Mutating a minibinder against a DUF2057 protein

The target is a DUF2057 domain-containing protein from Ferrimonas, with this sequence: MKALLLIAATTLSLSLSAETLHLGDNVRVIAINGKPVPAYVDTITLTKGPQQITVRYDVLFEADADSHAFIRSELHQLQFEAKGSGDYYLNAPTPLTAKEGKMLANQPQFTLQDQSRQSVNHSLKSHTELFNQMQPAGNQF

Its binding site combines strands, their neighbouring loops and a helix near the C terminus. The starting design is a helical minibinder of 72 residues: MVSKEDAYFLILSFAEEIDYLDEILEAGDIKAAVAALKSAVKEKLKKRGSDNEYGRRMLAMLERFKKALEEQ

Predicted structure:
């Protein structure tokens, strides 16, 4: 009985020993904290603290055997704080149609969850949003 | 002022816009690739025969980002 409790406590310690970001099917991470990420990965090791993730919605839509379309958003910066929870899950919706995919690419719906599948606070900015914030529209026109 | 994190992001976004993203990712060091990106932007603007405001702003921003990243 006491040995089983020690095993459970050890398991909890192992859950806190590493931070891992799990990537869903429709998510392409380009870089984390200024460091490029290979295209073929589906997990990324994180250190605790602020995370700056360059990401895009990236879907291969196969309408039929002769029709393949890559549907991609512009790059987005996703920011969150890794607090030692162990596992994080970054996902985006799978579209049912090419039209839905293009709508999602115009305004991506990224979700970030912890190991308990609870939402993790994050911010998301597109290239256009950040570029426009740096050059006020009134001064340009 | 632009944060270093925003600078890294915008550098990648500018690279994607001119089809230079793979070159930056292959280099493996975004900061070191900024000078090459800046040159690629100049070349694309010159070939279009344009002295447009958008292209000039992009180059100015890339120079600011290069300096900000070098002064860590």
């Amino acid at each position: 009985m006491k040995a089983l409790l020690l095993i459970a406590a050890t398991t909890l310690s192992l859950s806190l020993s590493a931070e891992t970001l799990h990537l869903g099917d429709n998510v392409r991470v380009i870089a984390i904290n200024g460091k490029p990420v290979p295209a073929y990965v589906d997990t990324i090791t994180l250190t605790k603290g602020p995370q700056q993730i360059t990401v895009r919605y990236d879907v291969l839509f196969e309408a039929d055997a002769d029709s393949h379309a890559f549907i991609r958003s512009e790059l987005h910066q996703l920011q969150f704080e890794a607090k030692g929870s162990g596992d994080y899950y970054l996902n985006a919706p799978t579209p049912l149609t090419a039209k839905e995919g293009k709508m999602l690419a115009n305004q991506p719906q990224f979700t970030l969850q912890d190991q308990s599948r609870q939402s993790v606070n994050h911010s998301l900015k597109s290239h256009t949003e950040l570029f426009n914030q740096m050059q006020p529209a009134g001064n340009q026109f | 002022m632009v944060s270093k994190e925003d600078a890294y992001f915008l550098i990648l976004s500018f690279a994607e816009e001119i089809d230079y993203l793979d070159e930056i990712l292959e280099a493996g060091d975004i900061k070191a690739a900024v000078a090459a990106l800046k040159s690629a932007v100049k070349e694309k603007l010159k070939k279009r025969g344009s002295d447009n405001e958008y292209g000039r702003r992009m180059l100015a921003m890339l120079e600011r980002f290069k300096k900000a990243l070098e002064e860590q």

The binder's first helix lies across target Thr54, Arg56 and Leu75 to Gln77 and reaches the target helix, which presents His127, Leu130, Phe131 and Met134. The binder's fourth helix meets those last two residues, while its second covers target Ile30 and Pro36.

All structures and outcomes here are computed rather than measured, with each mutation's effect inferred from a predicted interface. Every candidate is built on and compared with the best design so far, called the incumbent.

The first candidate carries E16P and F65T, which are predicted to hurt binding badly. In the binder, Glu16 of the first helix forms a salt bridge with target Arg56, and Phe65 of the fourth rests on target Met134. The variant cannot be placed reliably. Proline removes the charge and tends to break helices, while threonine offers less nonpolar surface, so either could be responsible.

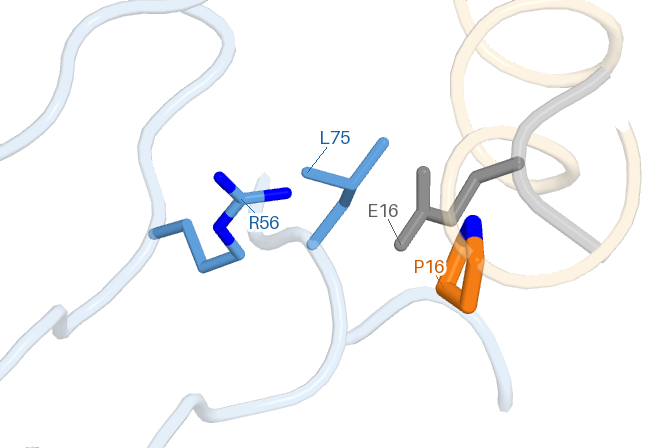
E16P near target Arg56 and Leu75, with the old side chain gray, the new one orange and target residues blue. Dashes in these pictures mark polar contacts in a single prediction; the description keeps to bonds found in a majority of the models.

With F9Q, binding is expected to fall far below the incumbent's. Binder Phe9, in the first helix, nestles among target Thr54, Leu75, His76, Gln77, Ser126, His127 and Leu130, spanning strands and helix. Glutamine leaves no dependable binding arrangement, suggesting that a flexible polar chain cannot replace the ring.

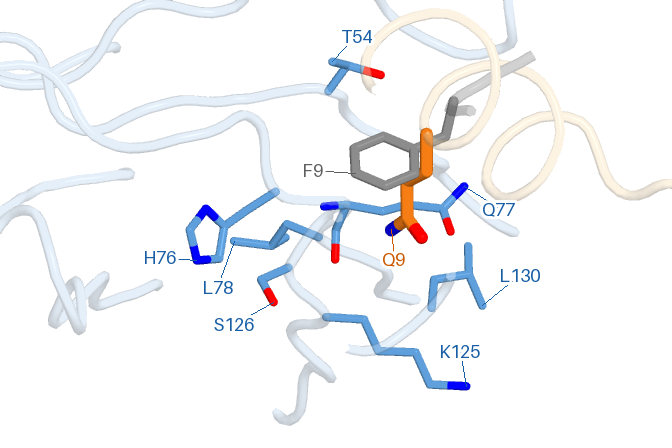
F9Q laid onto the earlier pose, among target Thr54, His76, Gln77 and Leu130.

Following L25I and I30L, the modelled complex shows impaired binding. Binder Leu25, in the second helix, touches target Ile30 and Pro36, but isoleucine keeps only Pro36. The binder's own residue 30, in the third helix, leaves Pro36 and merely grazes target Gly34. Both swaps preserve size and hydrophobicity, so branching probably matters here. A new salt bridge from binder Asp6 to target Lys125 does not compensate.

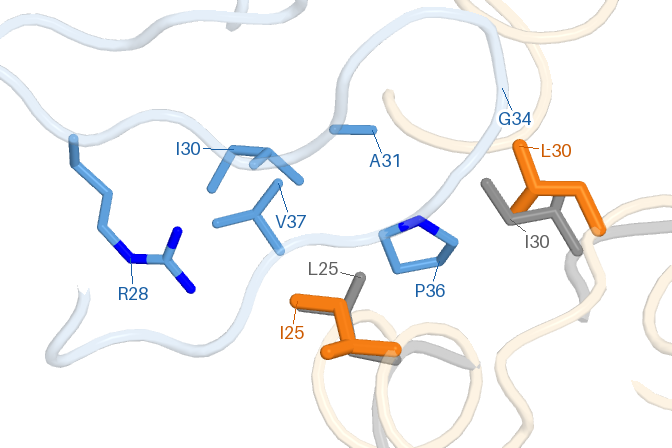
L25I and I30L beside target Ile30, Gly34 and Pro36.

The predicted effect of F9E, L25Y and F65S is a large reduction in binding. Three hydrophobic binder contacts change together, and no trustworthy complex emerges. Burying a charge in place of binder Phe9 is plausibly costly, though the bulkier residue 25 or the missing ring at 65 may contribute.

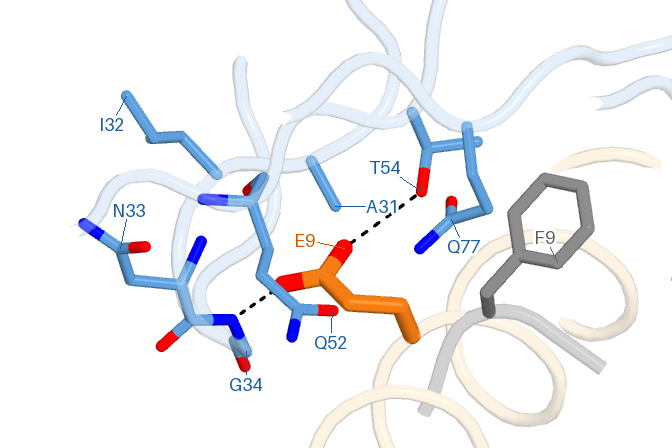
F9E with target Ala31, Gln52, Thr54 and Gln77.

Next come F9W and L10M, which severely hurt computed binding. Binder Leu10 adjoins Phe9 and lies against target Leu130 and Met134; where the replacements would sit is uncertain. Both remain hydrophobic, so tryptophan may simply be too large, although this pair cannot assign the blame.

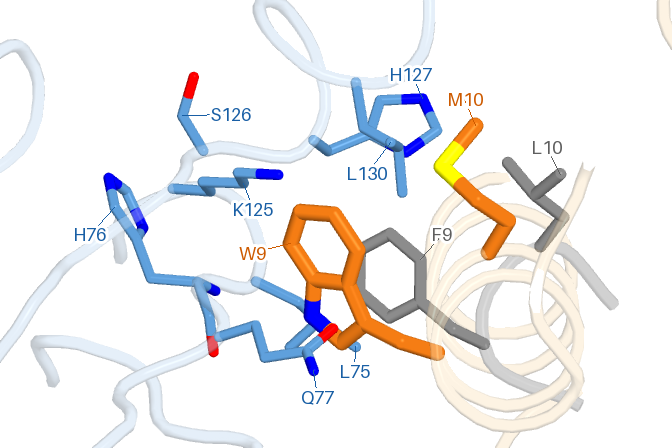
F9W and L10M near target Leu75, Gln77, His127 and Leu130.

With L25Q, binding is expected to stay about level. Binder residue 25 trades nonpolar contact with target Ile30 and Pro36 for hydrogen bonds to target Arg28 and the backbone of Ile30 and Val37. The amide seems to recover what the leucine supplied, showing how a polar residue can serve when it finds partners. The starting design remains the incumbent.

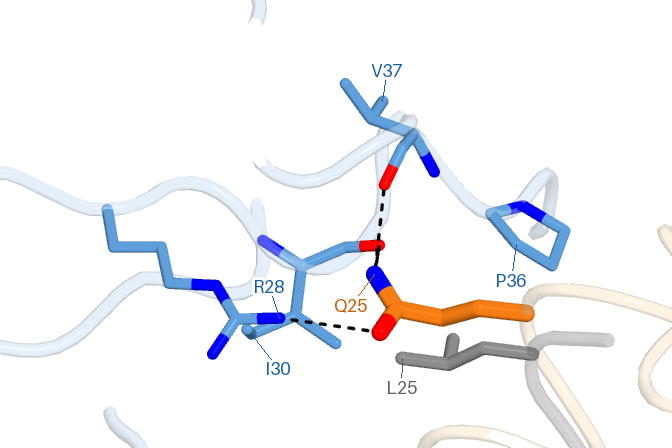
L25Q among target Arg28, Ile30, Pro36 and Val37.

Following L25Q, G28M and Y54W, the complex shows weaker predicted binding. The binder shifts, and its Gln25 now just rests on target Pro36. Neither Met28, in a binder loop, nor Trp54, in the fourth helix, holds a lasting contact, whereas Tyr54 lay against target Phe131. Binder Arg57 also loses Phe131 and Met61 loses target Met134, although binder Leu10 and Ala68 gain contacts. Since L25Q alone is neutral, the added mutations are the likelier cause.

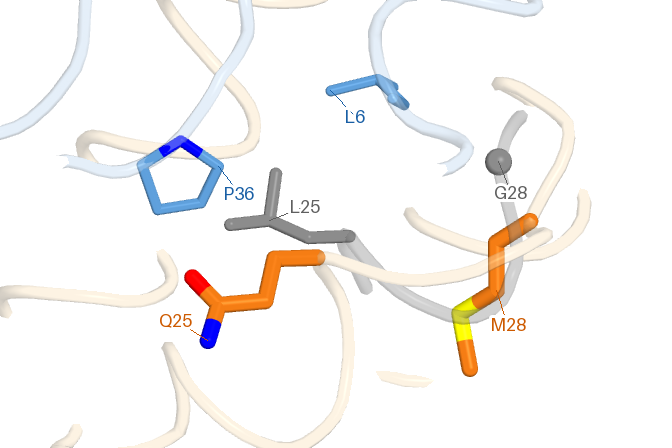
L25Q and G28M near target Leu6 and Pro36, with the old binder laid onto the new pose.

The computed effect of E5R on binding is a reduction. Binder Glu5, early in the first helix, touches target Gln52 and makes a backbone hydrogen bond with Gln77. Arginine keeps only the Gln52 contact, and binder Phe65 loses target Met134. The longer, oppositely charged side chain may subtly alter how the binder sits.

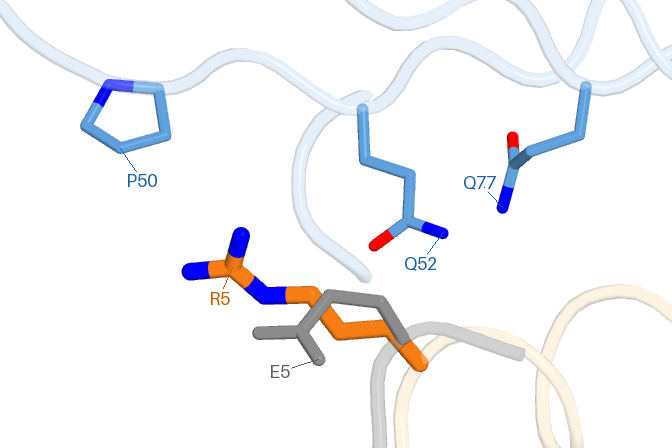
E5R beside target Pro50, Gln52 and Gln77.

Y8D is evaluated alone and is predicted to hurt binding greatly. Binder Tyr8, in the first helix, lies against target Gly34, where the absence of a side chain lets a ring approach the backbone. With aspartate, the binder has no convincing placement, perhaps because a charge is poorly accommodated against this loop.

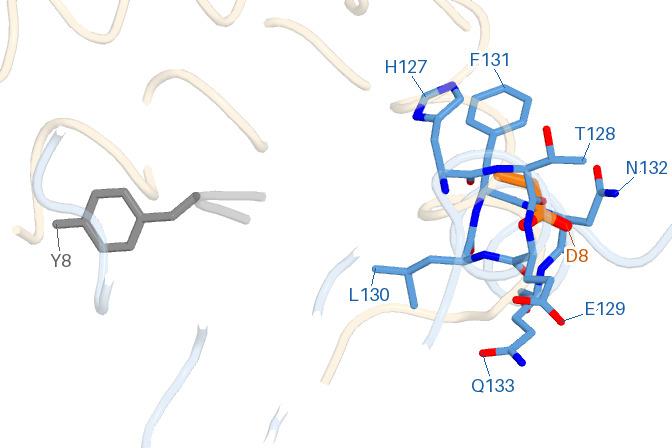
Y8D laid onto the earlier pose, with target His127, Leu130 and Phe131 drawn.

With F9M and Y54M, binding is expected to drop steeply. Binder Met54 still touches target Phe131, but Met9 reaches only target Gln77 and Leu130, abandoning the rest of the phenylalanine's neighbours. That points toward position 9, where hydrophobicity without the ring's shape appears insufficient, though both mutations could matter.

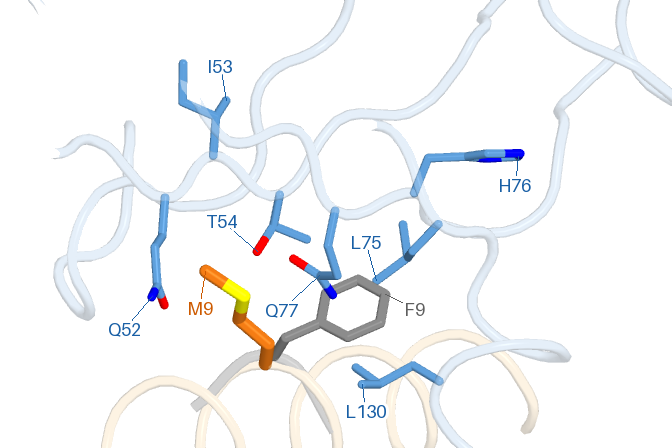
F9M among target Thr54, Leu75, Gln77 and Leu130.

Following L10M, the modelled complex shows improved binding. Binder Met10 keeps leucine's contacts with target Leu130 and Met134 and adds Phe131, probably because its longer, unbranched chain follows this hydrophobic helix face more closely. Binder Tyr8 also gains target Ala31, while binder Val2 slips away from Met134. This candidate becomes the incumbent, and it implicates tryptophan in the earlier F9W and L10M result.

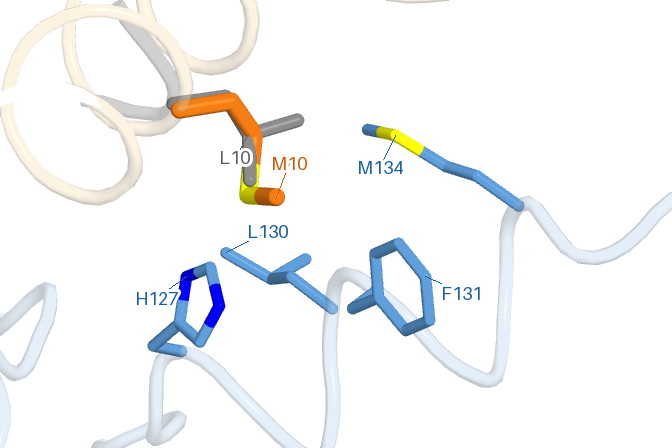
L10M against target His127, Leu130, Phe131 and Met134.

The predicted effect of E5A, Y8T and K42R is roughly neutral. Binder Ala5 still meets target Gln52, Thr8 loses target Ala31 and only brushes Gly34, and residue 42, in the third helix, has no stable contact before or after. Apparently neither Glu5 nor the Tyr8 ring is essential, so the earlier losses there may reflect the residues introduced. These mutations are not kept.

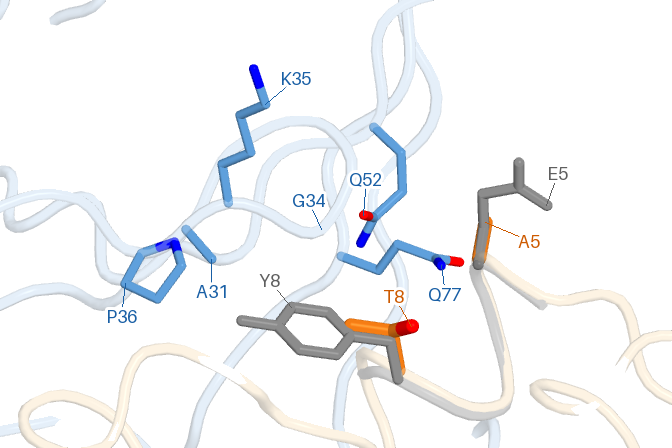
Y8T and E5A near target Ala31, Gly34 and Gln52.

The combination of Y8D, F9N and F65M sharply hurts computed binding. Without a reliable complex, the former contacts with target Gly34, the Gln77 region and Met134 cannot be traced. Aspartate at binder position 8 and an amide at 9 have each been damaging alone, so little can be learned about Met65.

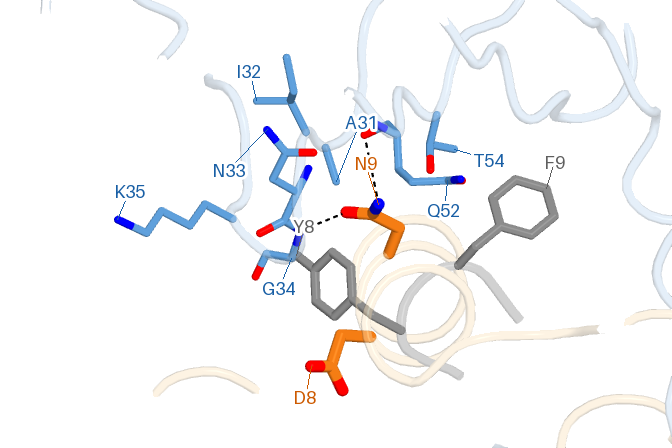
F9N and Y8D with target Ala31, Gly34, Gln52 and Thr54.

With V2Y, Y54S and F65Q, binding is expected to decrease greatly. Tyr2, in the binder's opening loop, settles on target Met134, and binder Met10 gains target His127. However, binder Ser54 loses target Phe131 and Gln65 scarcely reaches Met134. Stripping both rings from the fourth helix likely uncovers more hydrophobic surface than the gains can offset.

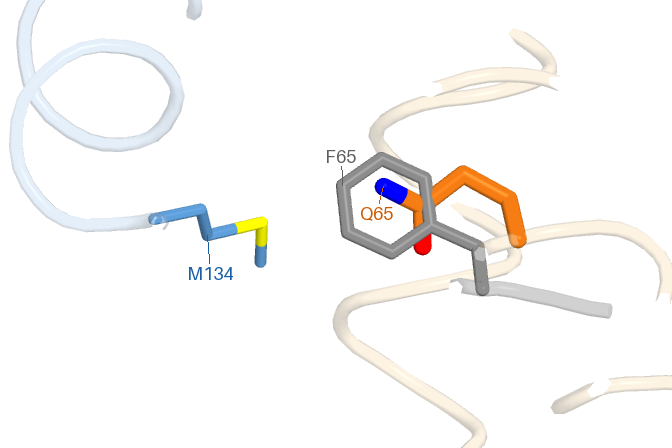
F65Q beside target Met134.

Following F9W and Y54W, predicted binding is heavily impaired. Both binder rings grow, one facing the target's strand and helix junction and the other target Phe131, and the binder's position becomes uncertain. Each mutation has appeared in a weaker candidate before, which suggests that tryptophan fits poorly, though neither is tested alone.

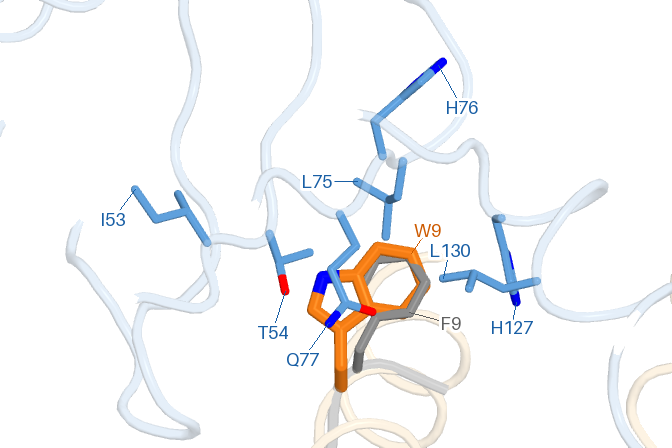
F9W among target Thr54, Leu75, His127 and Leu130.

The computed effect of F14I, E17R and M58H on binding is an improvement. In the binder's first helix, Glu17 only grazed target His127; arginine lies against it and forms a salt bridge with target Glu74. Binder Ile14 largely gives up phenylalanine's contacts with target His127 and Phe131. Meanwhile His58, replacing an unengaged methionine in the fourth helix, hydrogen-bonds to His127 and touches Phe131, perhaps using the vacated room. Binder Asp6, Tyr54 and Arg57 also gain target Gln77, Phe141 and Asn139 respectively, while Phe9 loses Ser126. All three mutations enter the incumbent, and their contributions cannot be separated.

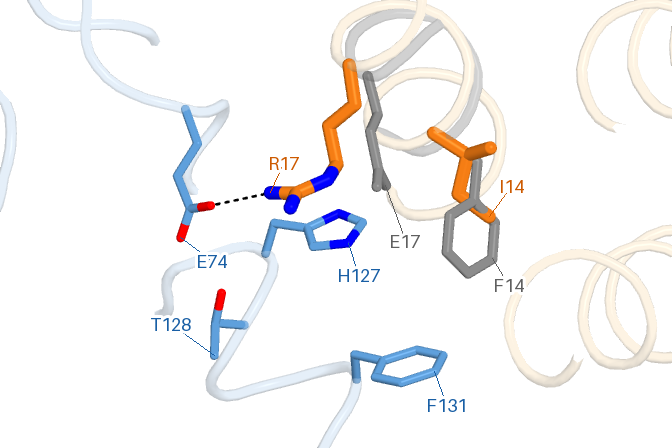
E17R and F14I near target Glu74, His127 and Phe131.

The next candidate combines L12N, R17L and L21Q, which are predicted to hurt binding severely. Binder Leu12, in the first helix, lightly touches target Ile30, Ala31, Thr54 and Leu75, and Leu21, in the second, covers target Ile30. Both turn polar while binder residue 17 loses the charge that pairs with target Glu74. Any of these could explain why no credible complex results.

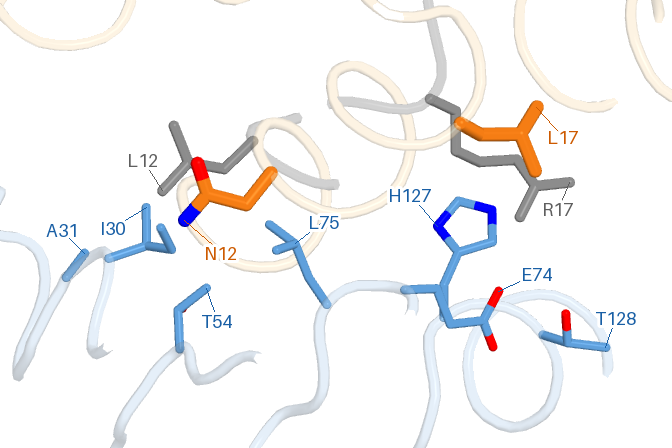
R17L and L12N laid onto the earlier pose, near target Ile30, Thr54, Glu74 and His127.

With Y8W and S13Q, binding is expected to fall far short of the incumbent's. Binder Tyr8 now hydrogen-bonds to the backbone of target Gly34, while Ser13, in the same helix, fits against target Leu75 and hydrogen-bonds to His127. The variant has no well-defined placement. Tryptophan lacks tyrosine's hydroxyl, and glutamine may crowd a space suited to serine.

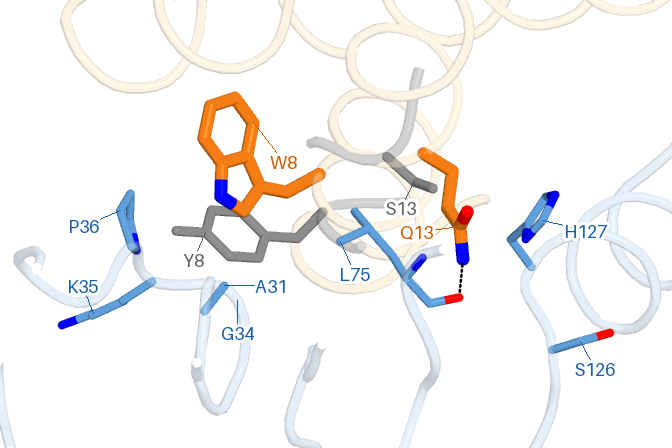
S13Q and Y8W with target Gly34, Leu75 and His127.

Following D6N and E16D, the modelled complex shows stronger binding. In the first helix, binder Asp16 preserves the salt bridge to target Arg56 and the contact with Leu75. Binder Asn6 keeps target Met134 but loses Leu130 and the hydrogen bond to Gln77. These local contacts do not explain the gain, though elsewhere binder Val2 regains Met134 and Arg17 adds a hydrogen bond to target His127. Both mutations are kept.

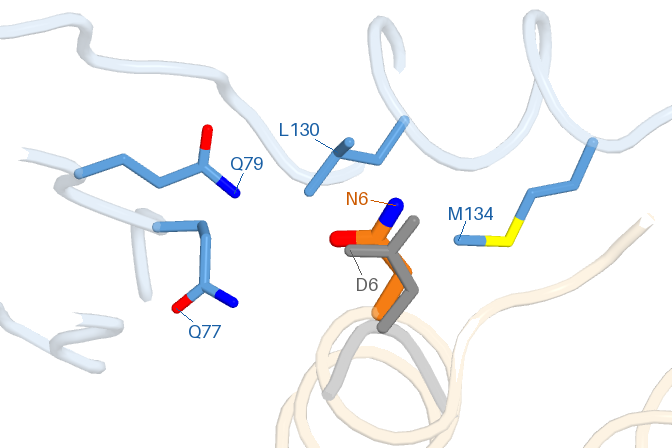
D6N near target Gln77, Gln79, Leu130 and Met134.

This last candidate is the best overall and is predicted to bind far better than the start. It carries D6N, L10M, F14I, E16D, E17R and M58H: MVSKENAYFMILSIADRIDYLDEILEAGDIKAAVAALKSAVKEKLKKRGSDNEYGRRHLAMLERFKKALEEQ

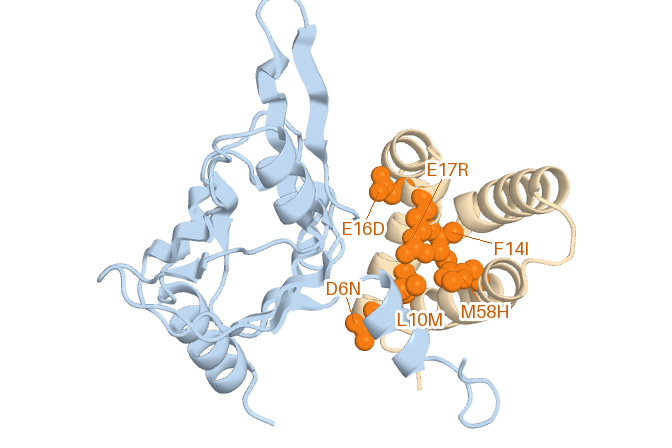
The final complex, with the target pale blue, the binder pale orange and side chains that differ from the start as orange spheres.

The predictions favor a binder anchored by phenylalanine at position 9, between the target's strands and helix. They also favor nonpolar cover for target Phe131 and Met134, supplied by binder Met10, Tyr54, Met61 and Phe65; methionine at 10 is the only improvement isolated by a single mutation. On the other flank, binder Leu21 and Leu25 cover target Ile30, although a hydrogen-bonding glutamine serves about equally at 25.

Around this core, the favored design pairs an acidic residue at 16 with target Arg56 and arginine at 17 with target Glu74, and offers target His127 hydrogen bonds from binder Ser13, Arg17 and His58. These preferences rest on grouped mutations and are less certain. Binder positions 5 and 8 appear to tolerate small neutral side chains. The predictions disfavor arginine at 5, aspartate at 8 and every replacement tried at 9, and they suggest caution over proline in the first helix, extra bulk at 13 or 54, and polar replacements for the fourth helix's aromatic rings.